Researcher: Which surface of the target, an archaeal CBS domain-containing protein, does this minibinder cover?

The target is: MVKPASLAEELRVKDIMSSPVIDADVEESAEDVANKMVRYNVGSIVVTEKGFPVGMITKRDLVYKVVAKNLKPSEVKAKDIMSTPIHVANPDDLIDNALRSMNKLKIDHLAVVHRDKLVGIISTTDILQVTPEILEIVREKMKMGNVKASGEGYTEGFCDACGEWSDMLLRVDDQYLCEDCRMELEGRGGEESGS

The starting binder is: SSEDIESMVDEFKEKLQEVVAALYGAVGEGASIKANDFEKLAKRLGLDPDDPEKNKQKAIQLIKLDIMLMEMQGNPELKKYLEELLAAVEAQ

Structure prediction before any mutation:
């Protein structure tokens, strides 16, 4: 076990990996694989044989091995264009180590395997896409730093619309609004609980 | 200040959207994480709405991973931007 100062709350593959897994059988066509990439917005597909992960197909594989060779995607099988051997990570692996492995191997994706079962996939693009979403959460809570809870789902602080102090703020459309400003909006309807 | 960080986050999202679009075409524009998926991600990462310091530390960890990734992919402009964002977040 490595003990650098940052290990106490390090991010693990399972924290960011994509699940449920999007996979394709070895006998599926490159067209089916490409359609799954589009439908599920993923950049790689794990290829399975009898449920076991055996290879991986990336967007790069489709370009180089199908499109650039002017092959009909419906007539090309996943097993014929998949990359082997499959490269894997464990769900409990540190993401730092997974990134270093991807860099050394010159790949952008790892299949995540637990007890010989495919449980996920992690990619460099997924890691990049997580950061702005987390920063949105942090940014939203920084707005809430001007707001204090004051009872049954209400918060207190400065209204985002009028700037006045209120002990009855509710979140409306990503703003915390006092009762008067909420009443000025058409369809003052129910506020969502829990925020 | 918090206004500087908000501006940096908005700029980072724009830069990231450009990188994703360059790599994946228009697919990246439709790939937004749904609100449901966002809550699952927050839960997995152990984010706590009542613990802003913990959430800040998770953001710091993610920015550091992105810096490492940008170094590996040879994107020094975005790496430098992320280093500035990291410094701003750490100063809070």
């Amino acid at each position: 076990m490595v003990k650098p100062a940052s290990l106490a709350e390090e991010l693990r593959v399972k924290d960011i990996m994509s699940s449920p897994v999007i996979d394709a059988d070895v006998e599926e066509s490159a067209e089916d694989v490409a359609n799954k990439m589009v439908r599920y917005n993923v950049g790689s597909i794990v290829v399975t044989e009898k449920g076991f992960p055996v290879g991986m197909i990336t967007k790069r594989d489709l370009v180089y091995k199908v499109v650039a060779k002017n092959l009909k995607p419906s007539e090309v099988k996943a097993k014929d264009i998949m990359s082997t051997p499959i490269h894997v990570a464990n769900p409990d692996d540190l993401i730092d180590n997974a990134l270093r492995s991807m860099n050394k191997l010159k790949i952008d994706h790892l299949a995540v395997v637990h007890r010989d079962k495919l449980v996920g996939i992690i990619s460099t693009t997924d890691i990049l896409q997580v950061t702005p979403e987390i920063l949105e959460i942090v940014r939203e809570k920084m707005k809430m730093g001007n707001v204090k809870a004051s009872g049954e789902g209400y918060t207190e602080g400065f209204c985002d619309a009028c700037g006045e102090w209120s002990d009855m703020l509710l979140r409306v459309d990503d703003q915390y609004l006092c009762e008067d400003c909420r009443m000025e909006l058409e369809g003052r309807g129910g506020e969502e609980s829990g925020s | 200040s918090s206004e500087d960080i908000e501006s940096m986050v908005d700029e980072f999202k724009e830069k990231l959207q450009e990188v994703v679009a360059a790599l994946y075409g228009a697919v990246g524009e439709g790939a937004s994480i749904k609100a449901n998926d966002f809550e699952k991600l927050a839960k997995r990462l152990g984010l706590d709405p009542d613990d802003p310091e913990k959430n800040k530390q998770k953001a710091i960890q993610l920015i550091k991973l992105d810096i490492m990734l940008m170094e590996m992919q040879g994107n020094p402009e975005l790496k430098k931007y992320l280093e500035e964002l990291l410094a701003a977040v750490e100063a809070q």

Modeller: A mostly helical face. The binder's first helix lies along target Pro132, Leu135 and Arg139, its second meets Ile134 and Ile137, and its third covers a hydrophobic patch including Leu11, Leu99 and Leu128. Every structure and binding outcome here is predicted, with nothing measured.

Researcher: Does the variant with E6R, F12I and R44K hold on to the target more tightly?

Modeller: Seemingly not; its predicted grip loosens. Binder Phe12 rests on target Thr131, Pro132 and Leu135, whereas the smaller Ile12 finds no lasting partner. Arg6 only grazes the like-charged target Arg139, which Glu6 lay against. Lys44 keeps the arginine's contacts with target Asp15 and Met17. The pose also shifts, so blame is hard to assign.

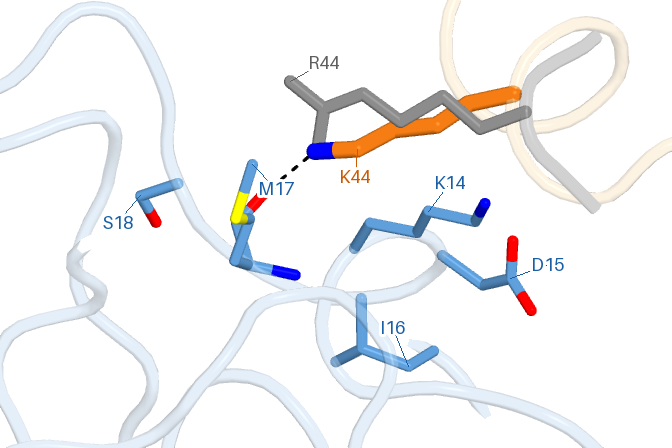
R44K near target Asp15 and Met17, with the old side chain gray, the new one orange and target residues blue. Here and below, any dashes link polar atoms that lie close in one sampled model; the text follows the consensus of the predictions, so the two can differ.

Researcher: Do A31I and P49M hurt binding?

Modeller: No, predicted binding is essentially unchanged. Binder Ala31 and Pro49 sit in loops, brushing target Asn41 and Lys141 respectively, and neither replacement makes a steady contact. Extra hydrophobic bulk probably has little to bury against there. The starting design remains the incumbent, the best so far.

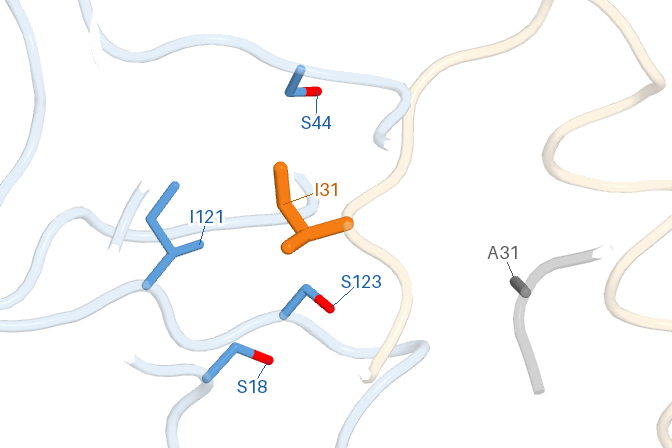
A31I with target Ser18, Ser44, Ile121 and Ser123.

Researcher: Do L45M, A59I and L62W improve recognition of the target?

Modeller: No, predicted recognition is far worse, and the variant cannot be placed reliably. In the incumbent, binder Leu62 nestles among target Leu11, Val130, Thr131 and Ile134. Binder Leu45 also touches Ile134, and Ala59 skims it. Larger side chains may overcrowd this shared patch, though no single replacement is isolated.

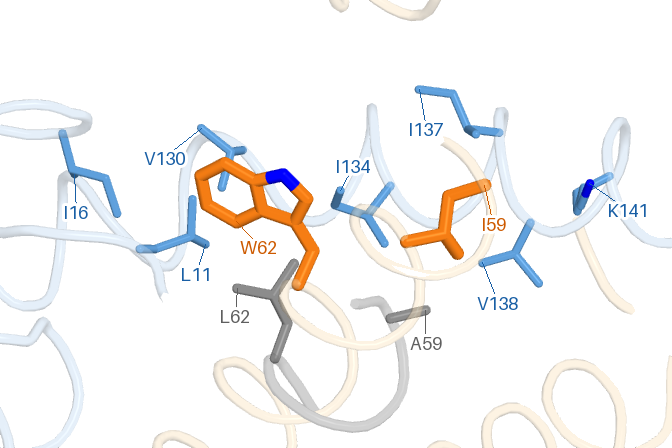
L62W and A59I with target residues including Leu11, Val130, Ile134 and Val138.

Researcher: Do D10S and F38N give a tighter hold?

Modeller: Seemingly not; the modelled grip stays similar. Ser10 gives up binder Asp10's salt bridge to target Arg139. In the second helix, Asn38 keeps Phe38's contact with target Ile137 but leaves Glu133, which now pairs with binder Lys13. That pairing may offset the losses.

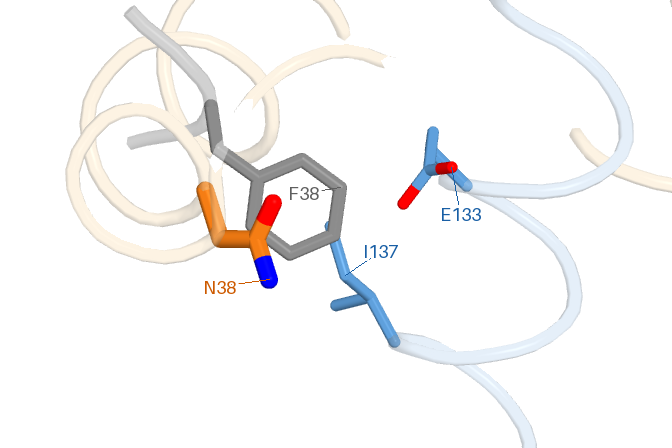
F38N beside target Glu133 and Ile137.

Researcher: Do R44K and M68E hurt binding?

Modeller: Yes, they are predicted to hurt it. Binder Met68, in the third helix, lies across target Asp96, Leu99 and Arg100. Glu68 forms a salt bridge to Arg100, but leaves Leu99 and brings its negative charge close to Asp96, probably a poor trade. Lys44 again keeps the arginine's contacts, adding target Ile16, although it cannot be cleared of blame.

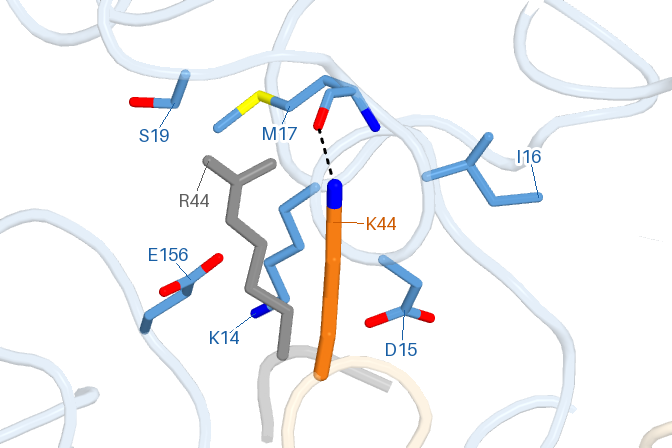
R44K with target residues including Asp15, Ile16, Met17 and Glu156.

Researcher: Do E6Q, F38R and L69F improve recognition?

Modeller: Yes, predicted recognition improves, and this variant becomes the incumbent. Binder Arg38 still lies on target Ile137 and adds salt bridges to Glu133 and Glu140; its long stem and positive tip suit a hydrophobic spot ringed by acids. Gln6 hydrogen-bonds to target Glu136 and Arg139. Phe69 retains Leu69's contacts with target Thr124 and Leu128 and also reaches Leu99. Any of them could contribute.

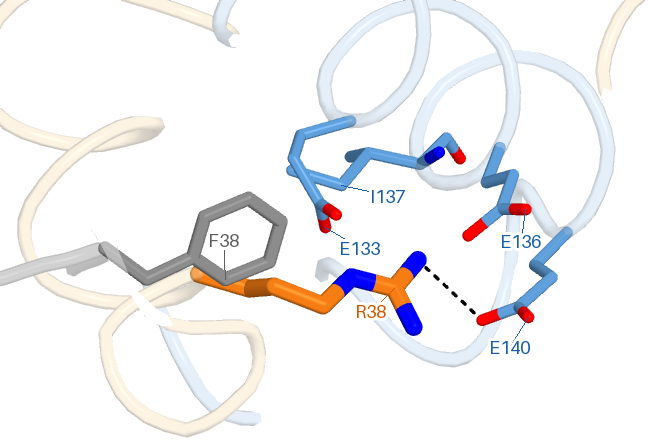
F38R among target Glu133, Glu136, Ile137 and Glu140.

Researcher: Does the variant with S2R and L62K hold on more tightly?

Modeller: Seemingly not; its predicted grip loosens drastically, leaving no trustworthy pose. Lysine would put a charge into binder Leu62's largely hydrophobic pocket, and burying charge is costly. That seems the likelier cause, though Arg2 also adds positive charge where binder Ser2 grazed target Arg139.

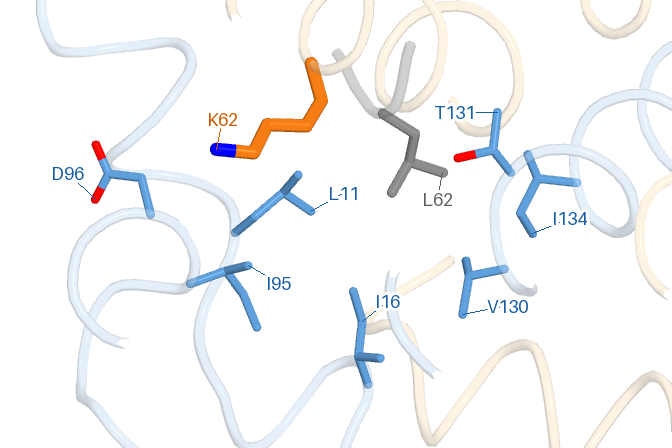
L62K laid onto the incumbent's pose, with target residues including Leu11, Val130, Thr131 and Ile134.

Researcher: Do I33D and L85A hurt binding?

Modeller: Yes, modelled binding suffers. Binder Leu85, in the fourth helix, touches target Leu135, and the short alanine loses that contact. Loop position 33 has no steady target partner either way. The pose shifts, pulling binder Val9 off target Pro132 and Leu135 and breaking Gln6's bond to Glu136. The replaced residues may help keep the binder's helices in place.

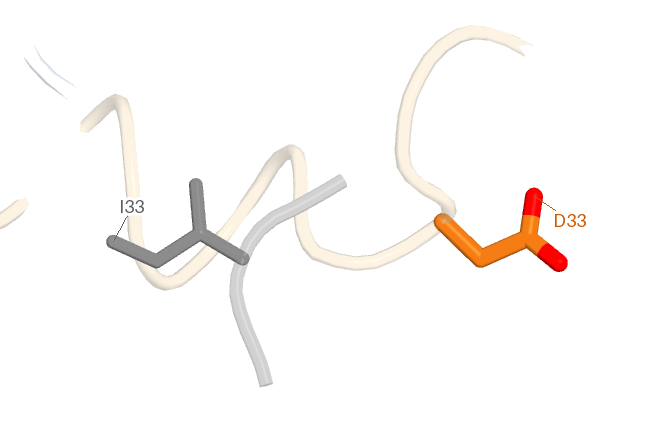
I33D, with no target residue close enough to be drawn.

Researcher: Do R44Y and L62F improve recognition?

Modeller: No, predicted recognition worsens greatly. In the incumbent, binder Arg44 hydrogen-bonds to the backbone of target Met17 and pairs with Glu156; Tyr44 does neither. Phe62 keeps the leucine's partners and adds target Ile16, but the pose shifts, and binder Tyr24 and Ser32 lose hydrogen bonds to the target. The ring may wedge the surfaces out of register, so touching more residues need not mean fitting better.

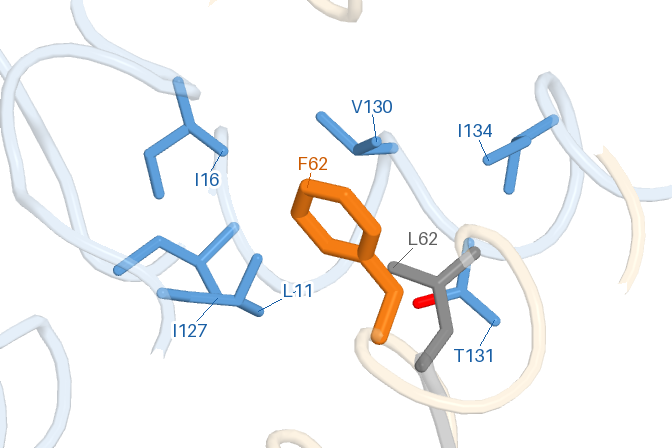
L62F among target Leu11, Ile16, Ile127, Val130, Thr131 and Ile134.

Researcher: Do R38G and Q61E give a tighter hold?

Modeller: Seemingly not; the predicted grip is far looser, with no dependable placement. Glycine removes binder Arg38's salt bridges and its contact with target Ile137, and tends to destabilize helices. Binder Gln61 rests on target Leu7 and Leu11, and a glutamate there would be near target Glu9 and Glu10. Either replacement could be responsible.

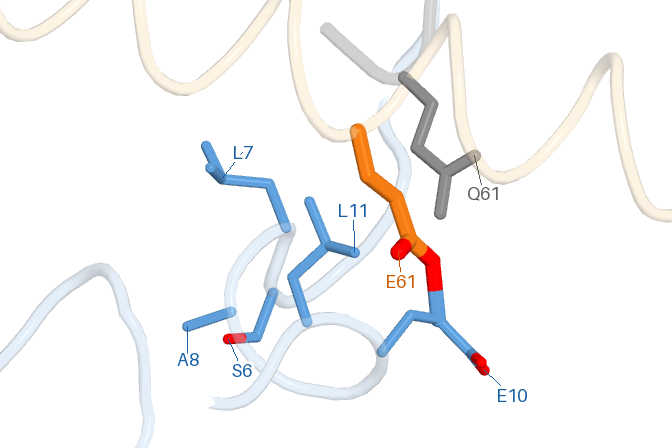
Q61E beside target Ser6, Leu7, Ala8, Glu10 and Leu11.

Researcher: Do V19I and R44T hurt binding?

Modeller: Yes, the prediction is weaker binding. Thr44 touches target Asp15 but loses the arginine's links to Met17 and Glu156, presumably because it is short and uncharged. Binder position 19, in the first helix, makes no steady target contact before or after. The pose also moves, and binder Leu65 comes away from target Leu99.

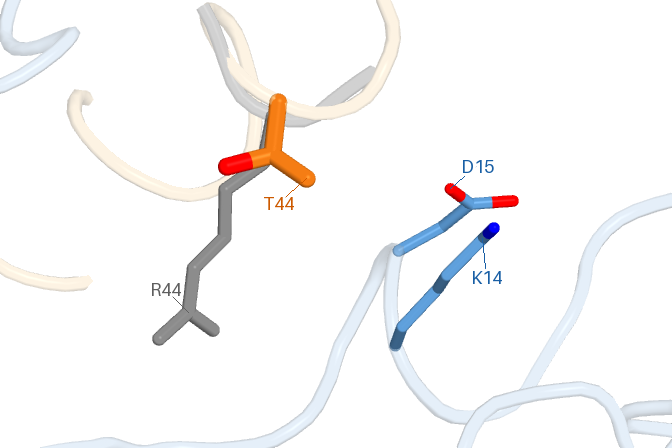
R44T beside target Lys14 and Asp15.

Researcher: Do S2D and L23E improve recognition?

Modeller: Yes, computed recognition improves, and both join the incumbent. Where binder Ser2 only grazed target Arg139, Asp2 lies against it and makes a backbone hydrogen bond, while binder Ile5 joins in. An acid plausibly suits that positive neighbour. Position 23, further along the first helix, has no steady contact either way, and binder Tyr24 loses its hold on target Thr125, so the contacts explain the gain only partly.

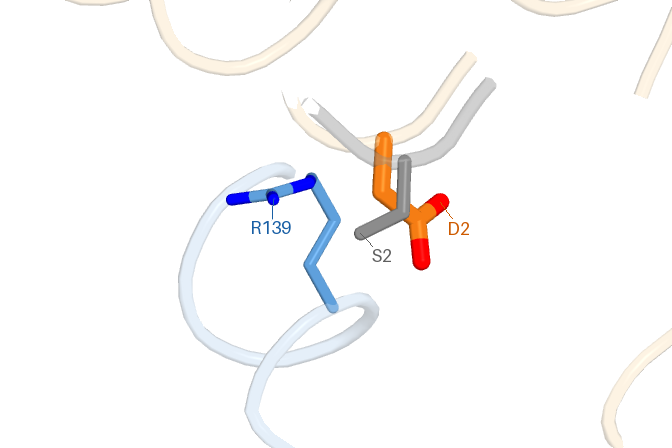
S2D beside target Arg139.

Researcher: Does the variant with V9I and F69I hold on more tightly?

Modeller: Seemingly yes, so it is the new incumbent. Binder Ile69 keeps the phenylalanine's contacts with target Leu99, Thr124 and Leu128 and adds Ile127, suggesting that a branched chain fits this patch well. Ile9 meets the same target residues as Val9, namely Pro132, Leu135 and Glu136, perhaps more snugly. Elsewhere, binder Glu23 now hydrogen-bonds to target Thr125, while Met72 leaves target Arg100. The credit cannot be divided between the replacements.

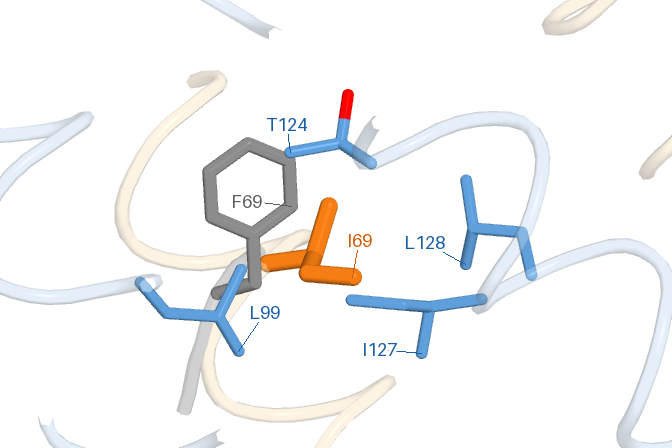
F69I among target Leu99, Thr124, Ile127 and Leu128.

Researcher: Do K13R and E29D hurt binding?

Modeller: No, computed binding is essentially unchanged, and the incumbent stays. Binder Arg13 preserves the lysine's contact with target Pro132 and salt bridge to Glu136, adding a bridge to Glu133. That may be worth little because binder Arg38 already pairs with Glu133. In the loop, Asp29 loses only Glu29's glancing touch on target Gly43 and Lys59.

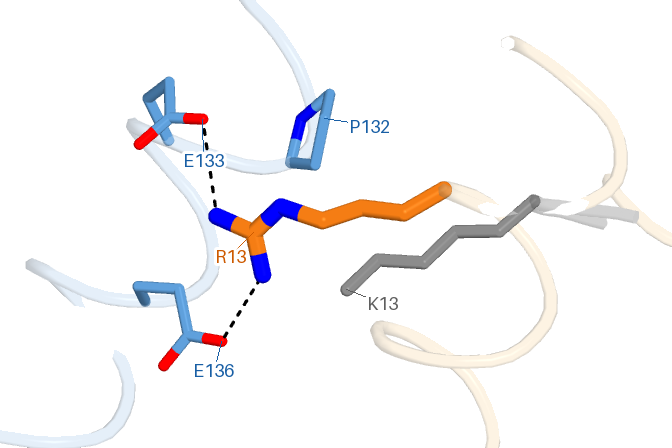
K13R with target Pro132, Glu133 and Glu136.

Researcher: Do R38Q and L47F improve recognition?

Modeller: No, predicted recognition worsens. Binder Gln38 still touches target Ile137, but trades salt bridges with Glu133, Glu136 and Glu140 for hydrogen bonds to Glu133 and Glu136. In the following loop, Phe47 keeps Leu47's contact with target Ile134 while exchanging Met144 for Val138, and binder Pro49 also leaves Met144. Both the lost charge and the rearranged loop may matter.

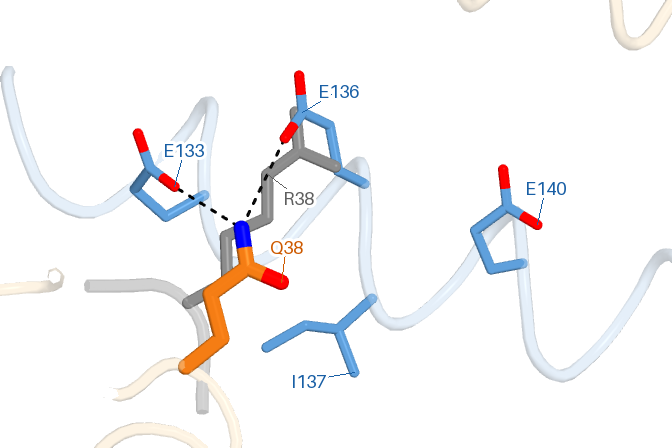
R38Q among target Glu133, Glu136, Ile137 and Glu140.

Researcher: Which design is best overall?

Modeller: The one from the V9I and F69I round, carrying S2D, E6Q, V9I, L23E, F38R and L69I relative to the start. It is predicted to bind far better than the starting design, with a confidently modelled interface.

Its sequence is: SDEDIQSMIDEFKEKLQEVVAAEYGAVGEGASIKANDREKLAKRLGLDPDDPEKNKQKAIQLIKLDIMIMEMQGNPELKKYLEELLAAVEAQ

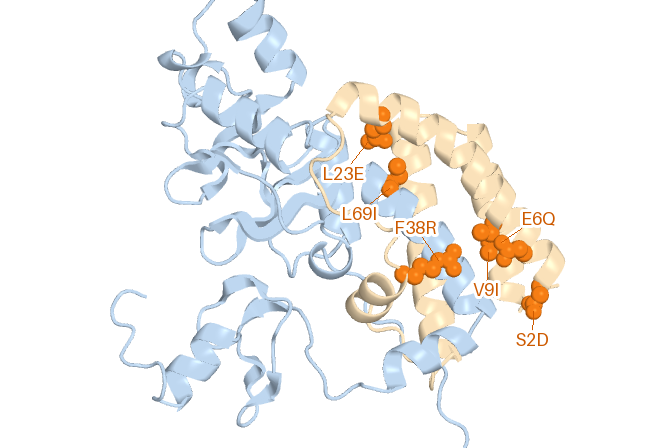
The final complex, with the target pale blue, the binder pale orange and side chains that differ from the start as orange spheres.

Researcher: What does this target want from a binder?

Modeller: The predictions favor a hydrophobic core of moderate-sized side chains, though replacements always came in groups, so preferences at single positions are inferred. On the binder's third helix, that means Leu62 against target Leu11, Val130 and Ile134, with Leu65, Met68 and Ile69 around target Leu99, and Asp66 hydrogen-bonded to Thr131. On the first helix, Ile9 and Phe12 cover target Pro132.

Around that core, they favor long positive side chains at binder positions 13 and 38, facing the target's Glu133, Glu136 and Glu140, and Arg44 reaching target Met17 and Glu156. Near target Arg139, acidic or neutral polar residues at binder positions 2 and 6 fare better than arginine.

They argue against an aromatic ring or a charge at binder position 62, an acid at 61 or 68, replacing Arg44, removing the charge from Arg38, or shrinking Phe12 or Leu85.